Researcher: The target is an Mth938-like domain-containing protein from a Xanthomonadales bacterium: MQLIENIDPGVNVIIAVDNSSITLNEDVLLQTCIINNNCLLTDLSLTSLQGLEPVHIEHLLSTDPELIILGSGVQHIFPDVEILDPIATQNIGFEVMNNKSAARTYNILVAEGRKVACLLVIHTQQP

The starting nanobody, numbered sequentially along its chain, is: QVQLQESGGGLVQAGGSLRLSCAASGNIDSDRVMGWYRQAPGKEREFVAAITRGGSALYADSVKGRFTISRDNAKNTVYLQMNSLKPEDTAVYYCASLVDGYWGQGTQVTVSS

Predicted starting complex, target first:
Amino acid sequence: MQLIENIDPGVNVIIAVDNSSITLNEDVLLQTCIINNNCLLTDLSLTSLQGLEPVHIEHLLSTDPELIILGSGVQHIFPDVEILDPIATQNIGFEVMNNKSAARTYNILVAEGRKVACLLVIHTQQP
Amino acid sequence: QVQLQESGGGLVQAGGSLRLSCAASGNIDSDRVMGWYRQAPGKEREFVAAITRGGSALYADSVKGRFTISRDNAKNTVYLQMNSLKPEDTAVYYCASLVDGYWGQGTQVTVSS
Repeated sequence: MQLIENIDPGVNVIIAVDNSSITLNEDVLLQTCIINNNCLLTDLSLTSLQGLEPVHIEHLLSTDPELIILGSGVQHIFPDVEILDPIATQNIGFEVMNNKSAARTYNILVAEGRKVACLLVIHTQQP
Repeated sequence: QVQLQESGGGLVQAGGSLRLSCAASGNIDSDRVMGWYRQAPGKEREFVAAITRGGSALYADSVKGRFTISRDNAKNTVYLQMNSLKPEDTAVYYCASLVDGYWGQGTQVTVSS
């Protein structure tokens, strides 16, 4: 996994989402990522919520978020509920939704000053 | 489909003010976050400000205290009030509808010393 810290205005804001990409400021991301206020993680080797591993959950929890948003991509795939146990046993909300809804919710909550961690699944890597 | 049209750009002396407008039309989602970005010649596009439907706003550090974003949901219009303008504010200013990735054509702001 690769940490890329976005220094622009102290928060990450998602500009665009489509089936194969996420645009964050001027960067176009073609792979699954975790986005929070000022951090970006890529190289997760994750193409479906069913592939979630404990290390991904650890990264989501690492900024003490009020809410975790799991963007499922374009498929209606839920993760195994046992992988979510660390989230469920803490006083942290989580939601699963498609990537466009996830990005919209993330942007709204961040603009409201809330601490949110957002995972966005991209199912296919560009050849 | 959303169409965005910026207006209000122009030439102004340093220390002056301008008010940009962004009118949105088409299939308008009232819950969307709207933003302003700018790009100076030879530089990367940079974030300026964003506003939620409810009026919560974010600003880039370089404009905080000088620029104010607002919106009129009834008119589907977003405004950027730019005060205490500096030559480094010279750029093409773009309105954006976030997540859907719609952009306006841009409006030129030129601040002379």

Modeller: All structures and binding changes here are computed, and none has been checked by measurement.

Researcher: What does S56L/V99I, that is, S56→L/V99→I, do? S56 in CDR2 rests against target E112. V99 in CDR3 forms backbone hydrogen bonds with target I15 and V17 and lies against V17, K100, A103 and R104.

Modeller: Predicted binding is much weaker than for the starting design, our baseline. The mutant cannot be placed reliably, so its contacts are unknown. Isoleucine's extra carbon may crowd a snug site and disturb the backbone pairing, though either mutation could be responsible.

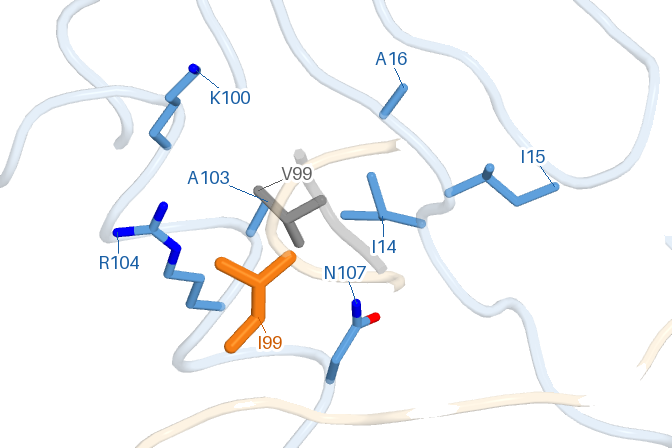
V99→I overlaid on the baseline pose near target I15, A103 and R104, with the old side chain gray, the new one orange and target residues blue. In every panel, a dashed line is a polar contact in that particular model; a bond that most other predictions lack is treated as absent in the text.

Researcher: And S56→Y/S97→T? S56 meets target E112, while S97 in CDR3 only grazes target I15.

Modeller: That is a poorer predicted binder, with no dependable pose. Both side chains grow, and a tyrosine ring may be hard to accommodate beside the target's helix.

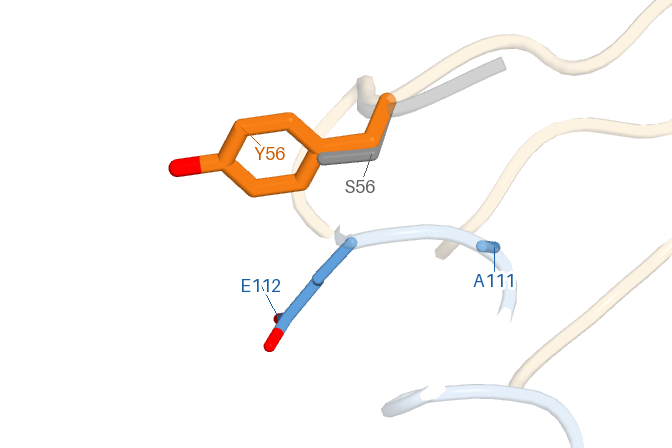
S56→Y overlaid on the baseline pose beside target A111 and E112.

Researcher: What about S56→N/L98→G? Besides the serine against target E112, this changes a CDR3 leucine lying on target I15.

Modeller: Predicted affinity decreases, and the binding position is uncertain. Glycine removes the leucine's hydrophobic cover from I15 and probably loosens the loop.

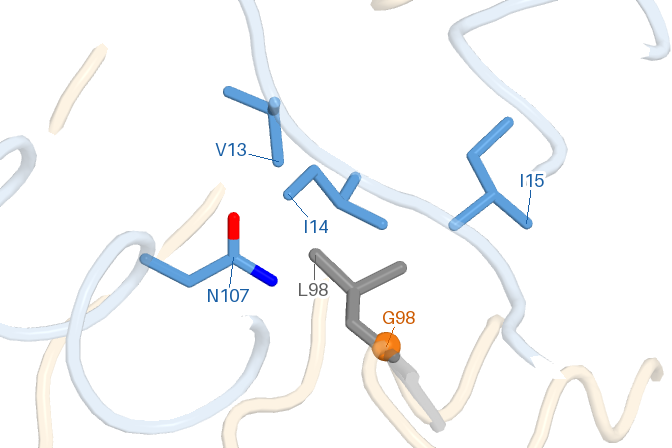
L98→G overlaid on the baseline pose near target V13, I14 and I15.

Researcher: How does S56→E/V99→W fare? S56 touches target E112, and V99 sits between the target's I15–V17 strand and the helix carrying A103.

Modeller: It is predicted to weaken binding greatly, and no clear complex emerges. Tryptophan is probably too large for the valine's site, while glutamate could be repelled by E112.

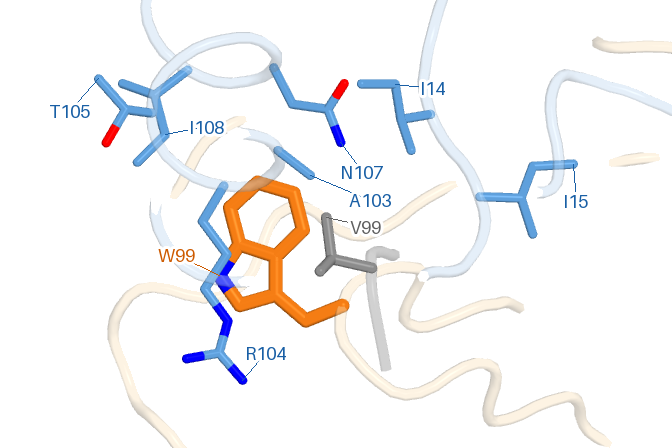
V99→W overlaid on the baseline pose among target I15, A103, R104 and N107.

Researcher: Take L98→I/D100→E. L98 covers target I15, and D100 in CDR3 forms salt bridges with target K100 and R104.

Modeller: Predicted binding is sharply reduced, without a trustworthy pose. The chemistry is conserved, so shape may be the issue: isoleucine branches nearer the backbone, and glutamate holds its charge farther out.

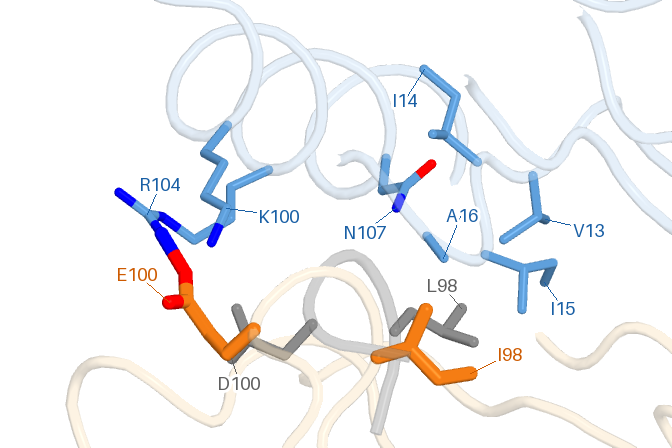
L98→I/D100→E with target I15, K100 and R104.

Researcher: What happens with L98→Y/V99→I? These neighbours both engage target I15, L98 by side-chain contact and V99 through its backbone.

Modeller: The mutant is a far poorer predicted binder and finds no settled position. Enlarging adjacent residues may keep CDR3 from lying close enough to pair with the target strand.

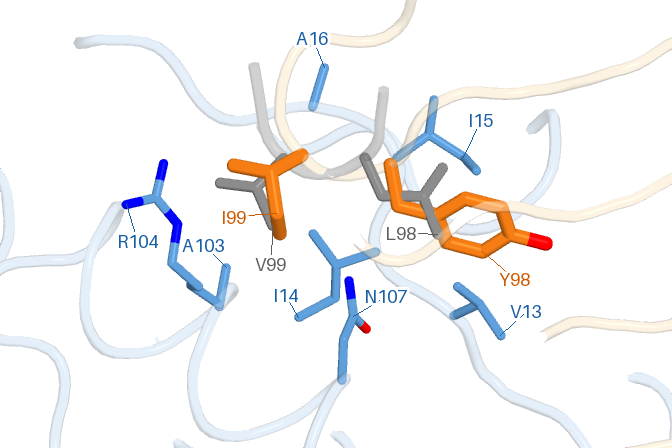
L98→Y/V99→I near target I15, A103 and R104.

Researcher: And L98→V/G101→I? L98 rests on target I15, and G101 in CDR3 brushes target I15 and A16.

Modeller: Predicted binding is weaker, and the pose is unresolved. Valine may not reach as well as leucine, and isoleucine adds bulk where the loop runs close to the strand.

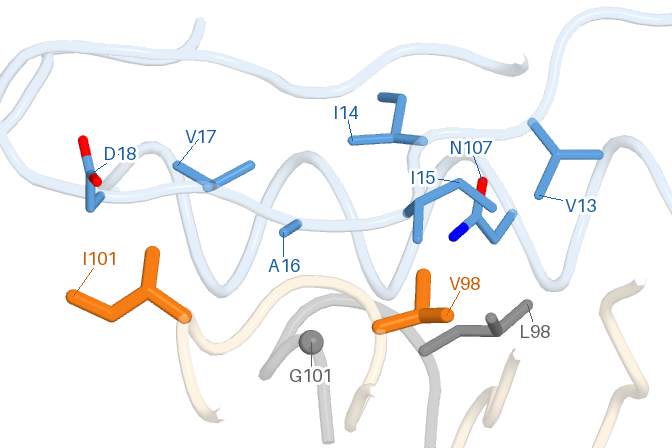
L98→V/G101→I along target I15, A16 and V17.

Researcher: What about D31→E/S56→G? D31 in CDR1 makes only glancing contact with target I108, and S56 touches target E112.

Modeller: Predicted affinity falls, with no reliable structure to explain why. Losing the serine might cost a small contact or make CDR2 more flexible.

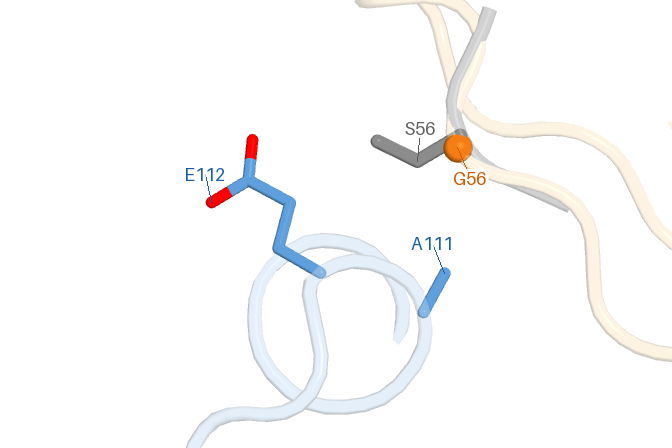
S56→G overlaid on the baseline pose beside target A111 and E112.

Researcher: Consider A57→I/V99→I. A57 in CDR2 just reaches target A111, while V99 nestles against target V17, A103 and R104.

Modeller: Predicted binding drops steeply, and the nanobody's placement is unclear. V99→I has now accompanied large losses with different partners, which casts suspicion on it without isolating it.

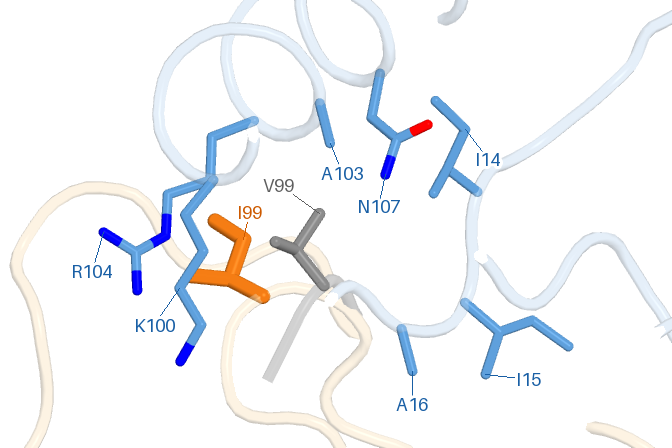
V99→I overlaid on the baseline pose near target I15, A103 and R104.

Researcher: What does L58→F/D100→R do? L58 in CDR2 lies against target V11 and A111, and D100 pairs with target K100 and R104.

Modeller: It is predicted to weaken binding severely, leaving no credible pose. Arginine would bring positive charge to an already positive patch, and the phenylalanine ring may also fit badly.

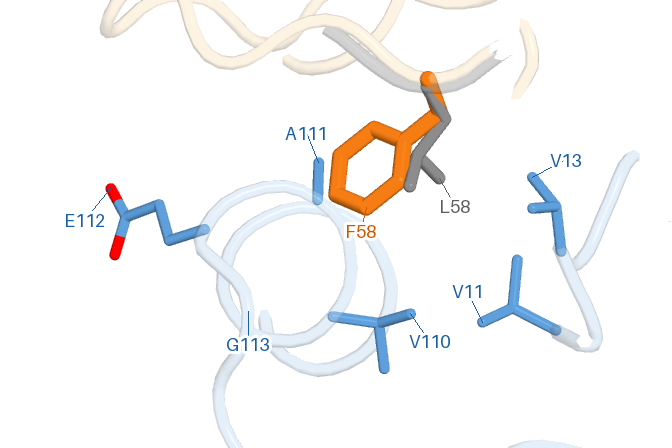
L58→F overlaid on the baseline pose near target V11, V110 and A111.

Researcher: And L58→Y/V99→I? L58 contacts target V11 and A111, and V99 pairs with the target's I15–V17 strand.

Modeller: This is a much poorer predicted binder, with uncertain geometry. Both mutations enlarge hydrophobic residues already in contact, so crowding at either site is plausible.

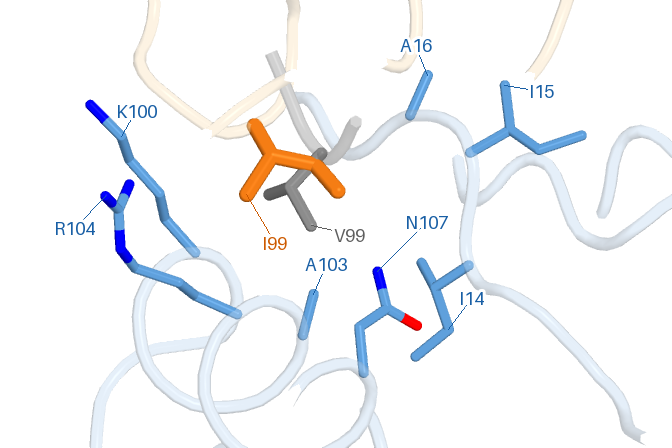
V99→I with target I15, K100, A103 and R104.

Researcher: How about Y59→F/L98→D? Y59 in CDR2 has no lasting contact with the target, whereas L98 covers target I15.

Modeller: Predicted affinity decreases greatly, and no firm pose appears. Aspartate is the likelier cause, since I15 offers nothing to compensate for shielding a charge from water.

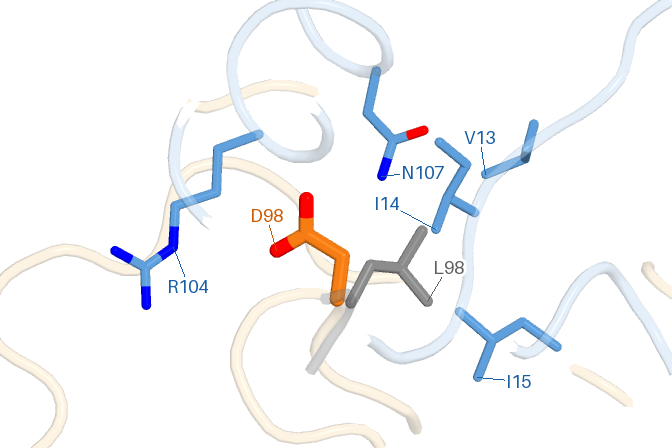
L98→D overlaid on the baseline pose near target V13, I14 and I15.

Researcher: What happens with V33→M/R53→W? V33 in CDR1 lies against target N107 and I108, and R53 in CDR2 makes no consistent contact.

Modeller: Predicted binding is much stronger, and this mutant becomes the baseline. M33 keeps the contact with N107 but not I108, W53 has no persistent target contact, and binder S56 leaves target E112. These contacts don't explain the gain. Flexible methionine may fit the helix better, or removing the arginine may ease repulsion from a positive target surface.

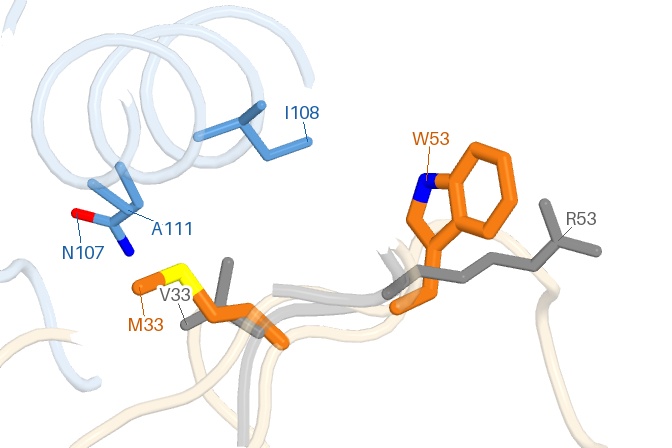
V33→M/R53→W with target N107, I108 and A111.

Researcher: On that baseline, what about R32→E/L58→I? R32 in CDR1 has no stable target contact, and L58 touches target V11 and A111.

Modeller: Predicted binding is reduced, so the baseline stays. E32 forms a salt bridge with target R104, and binder D31 and M33 gain contacts with R104 and A111 respectively. However, I58 keeps only A111, and framework R45 loses its hydrogen bond and contact with target E26. Those losses may outweigh the new charge pair.

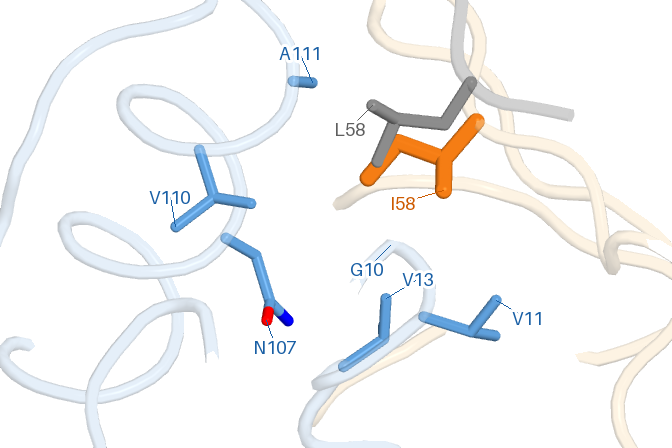
L58→I near target V11, V110 and A111.

Researcher: And S56→G/G101→A? In this baseline, S56 rests on target A111, and G101 forms a backbone hydrogen bond with target I15.

Modeller: Predicted binding is far weaker, with no dependable pose. Even a methyl group at 101 might hinder the backbone pairing, though losing the serine may contribute.

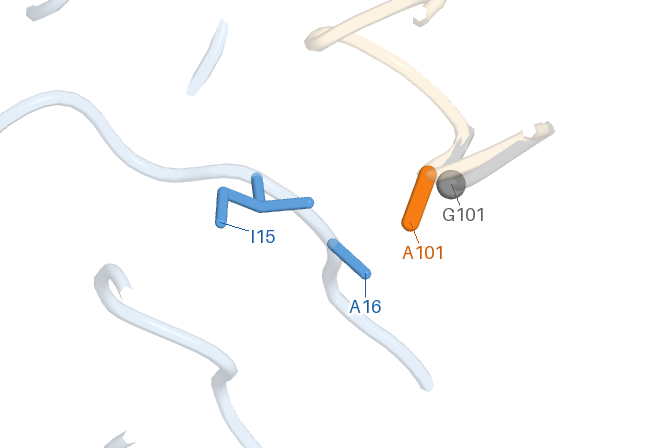
G101→A overlaid on the baseline pose beside target I15 and A16.

Researcher: What does D31→I/R32→E do? D31 now forms a salt bridge with target R104, while R32 has no regular partner.

Modeller: It is predicted to strengthen binding and becomes the baseline. E32 takes over the salt bridge and lies against R104, while I31 makes no sustained contact. Binder F47 gains contact with target P9, and L98 with I15. V99 loses its hydrogen bond to target I15 and its contact with K100, and binder E46 replaces D61 as the like charge near target D8.

Position 32 may be the better place for an acid facing R104. Yet R32→E also appeared in a weaker predicted binder, so the partner mutation matters.

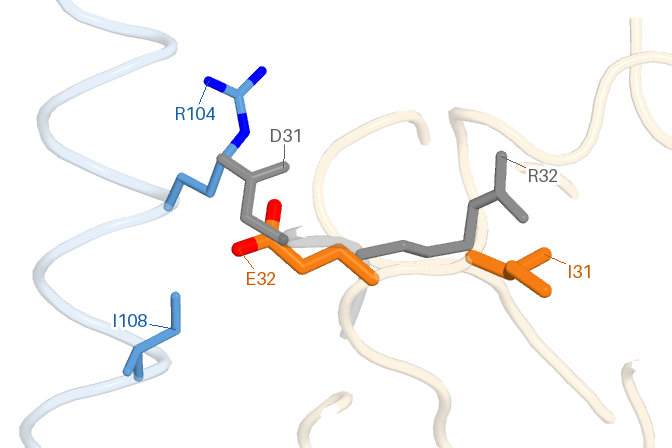
D31→I/R32→E with target R104 and I108.

Researcher: What about L58→W/G101→V? L58 now touches target V11, V110 and A111, and G101 hydrogen-bonds through its backbone to target I15.

Modeller: Predicted affinity decreases sharply, and the mutant cannot be positioned with confidence. Both mutations add bulk at close contacts, which probably leaves too little room.

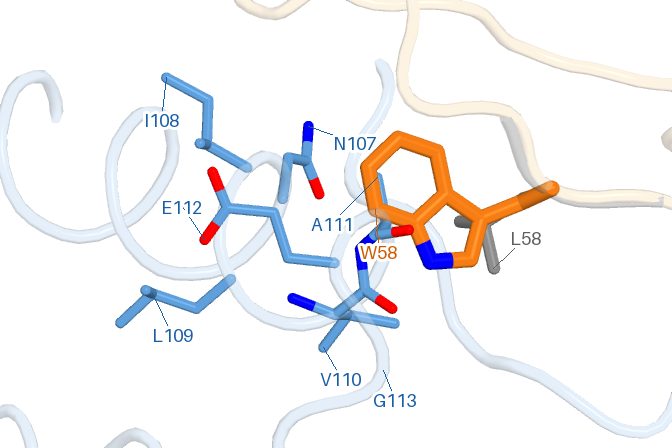
L58→W overlaid on the baseline pose near target V110, A111 and E112.

Researcher: Which design comes out best overall?

Modeller: The one carrying D31→I/R32→E/V33→M/R53→W. It has a confidently modelled interface and is a far better predicted binder than the start: QVQLQESGGGLVQAGGSLRLSCAASGNIDSIEMMGWYRQAPGKEREFVAAITWGGSALYADSVKGRFTISRDNAKNTVYLQMNSLKPEDTAVYYCASLVDGYWGQGTQVTVSS

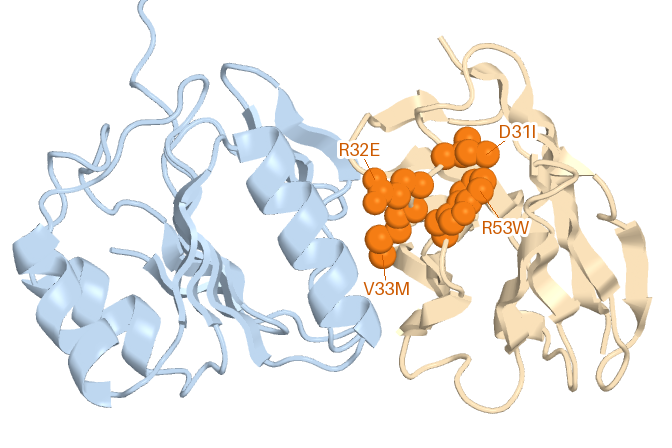
The whole final complex, with the target pale blue, the binder pale orange and the side chains that differ from the start as orange spheres.

Researcher: What does this target want from a binder?

Modeller: The predictions favor preserving CDR3's fit along the target strand. Binder V99 and G101 pair with the backbone of target V17 and I15, while binder Y37, L98 and W103 cover I15. That suggests leucine at 98, a compact valine at 99 and glycine at 101. The framework adds contacts through F47, A60 and D61 at target P9, and E44 and R45 at target E26.

Along the target helix, they favor acids at binder 32 and 100, facing R104 and K100. Methionine at 33, against target N107, is favored together with tryptophan at 53, and isoleucine at 31 together with the acid at 32. In CDR2, they favor keeping serine at 56 and leucine at 58, against the patch around target A111.

They disfavor larger residues at binder 99 and 101, aromatic rings at 58, an acid at 98 and positive charge at 100. Every mutation came paired with another, so these are inferred preferences rather than isolated effects.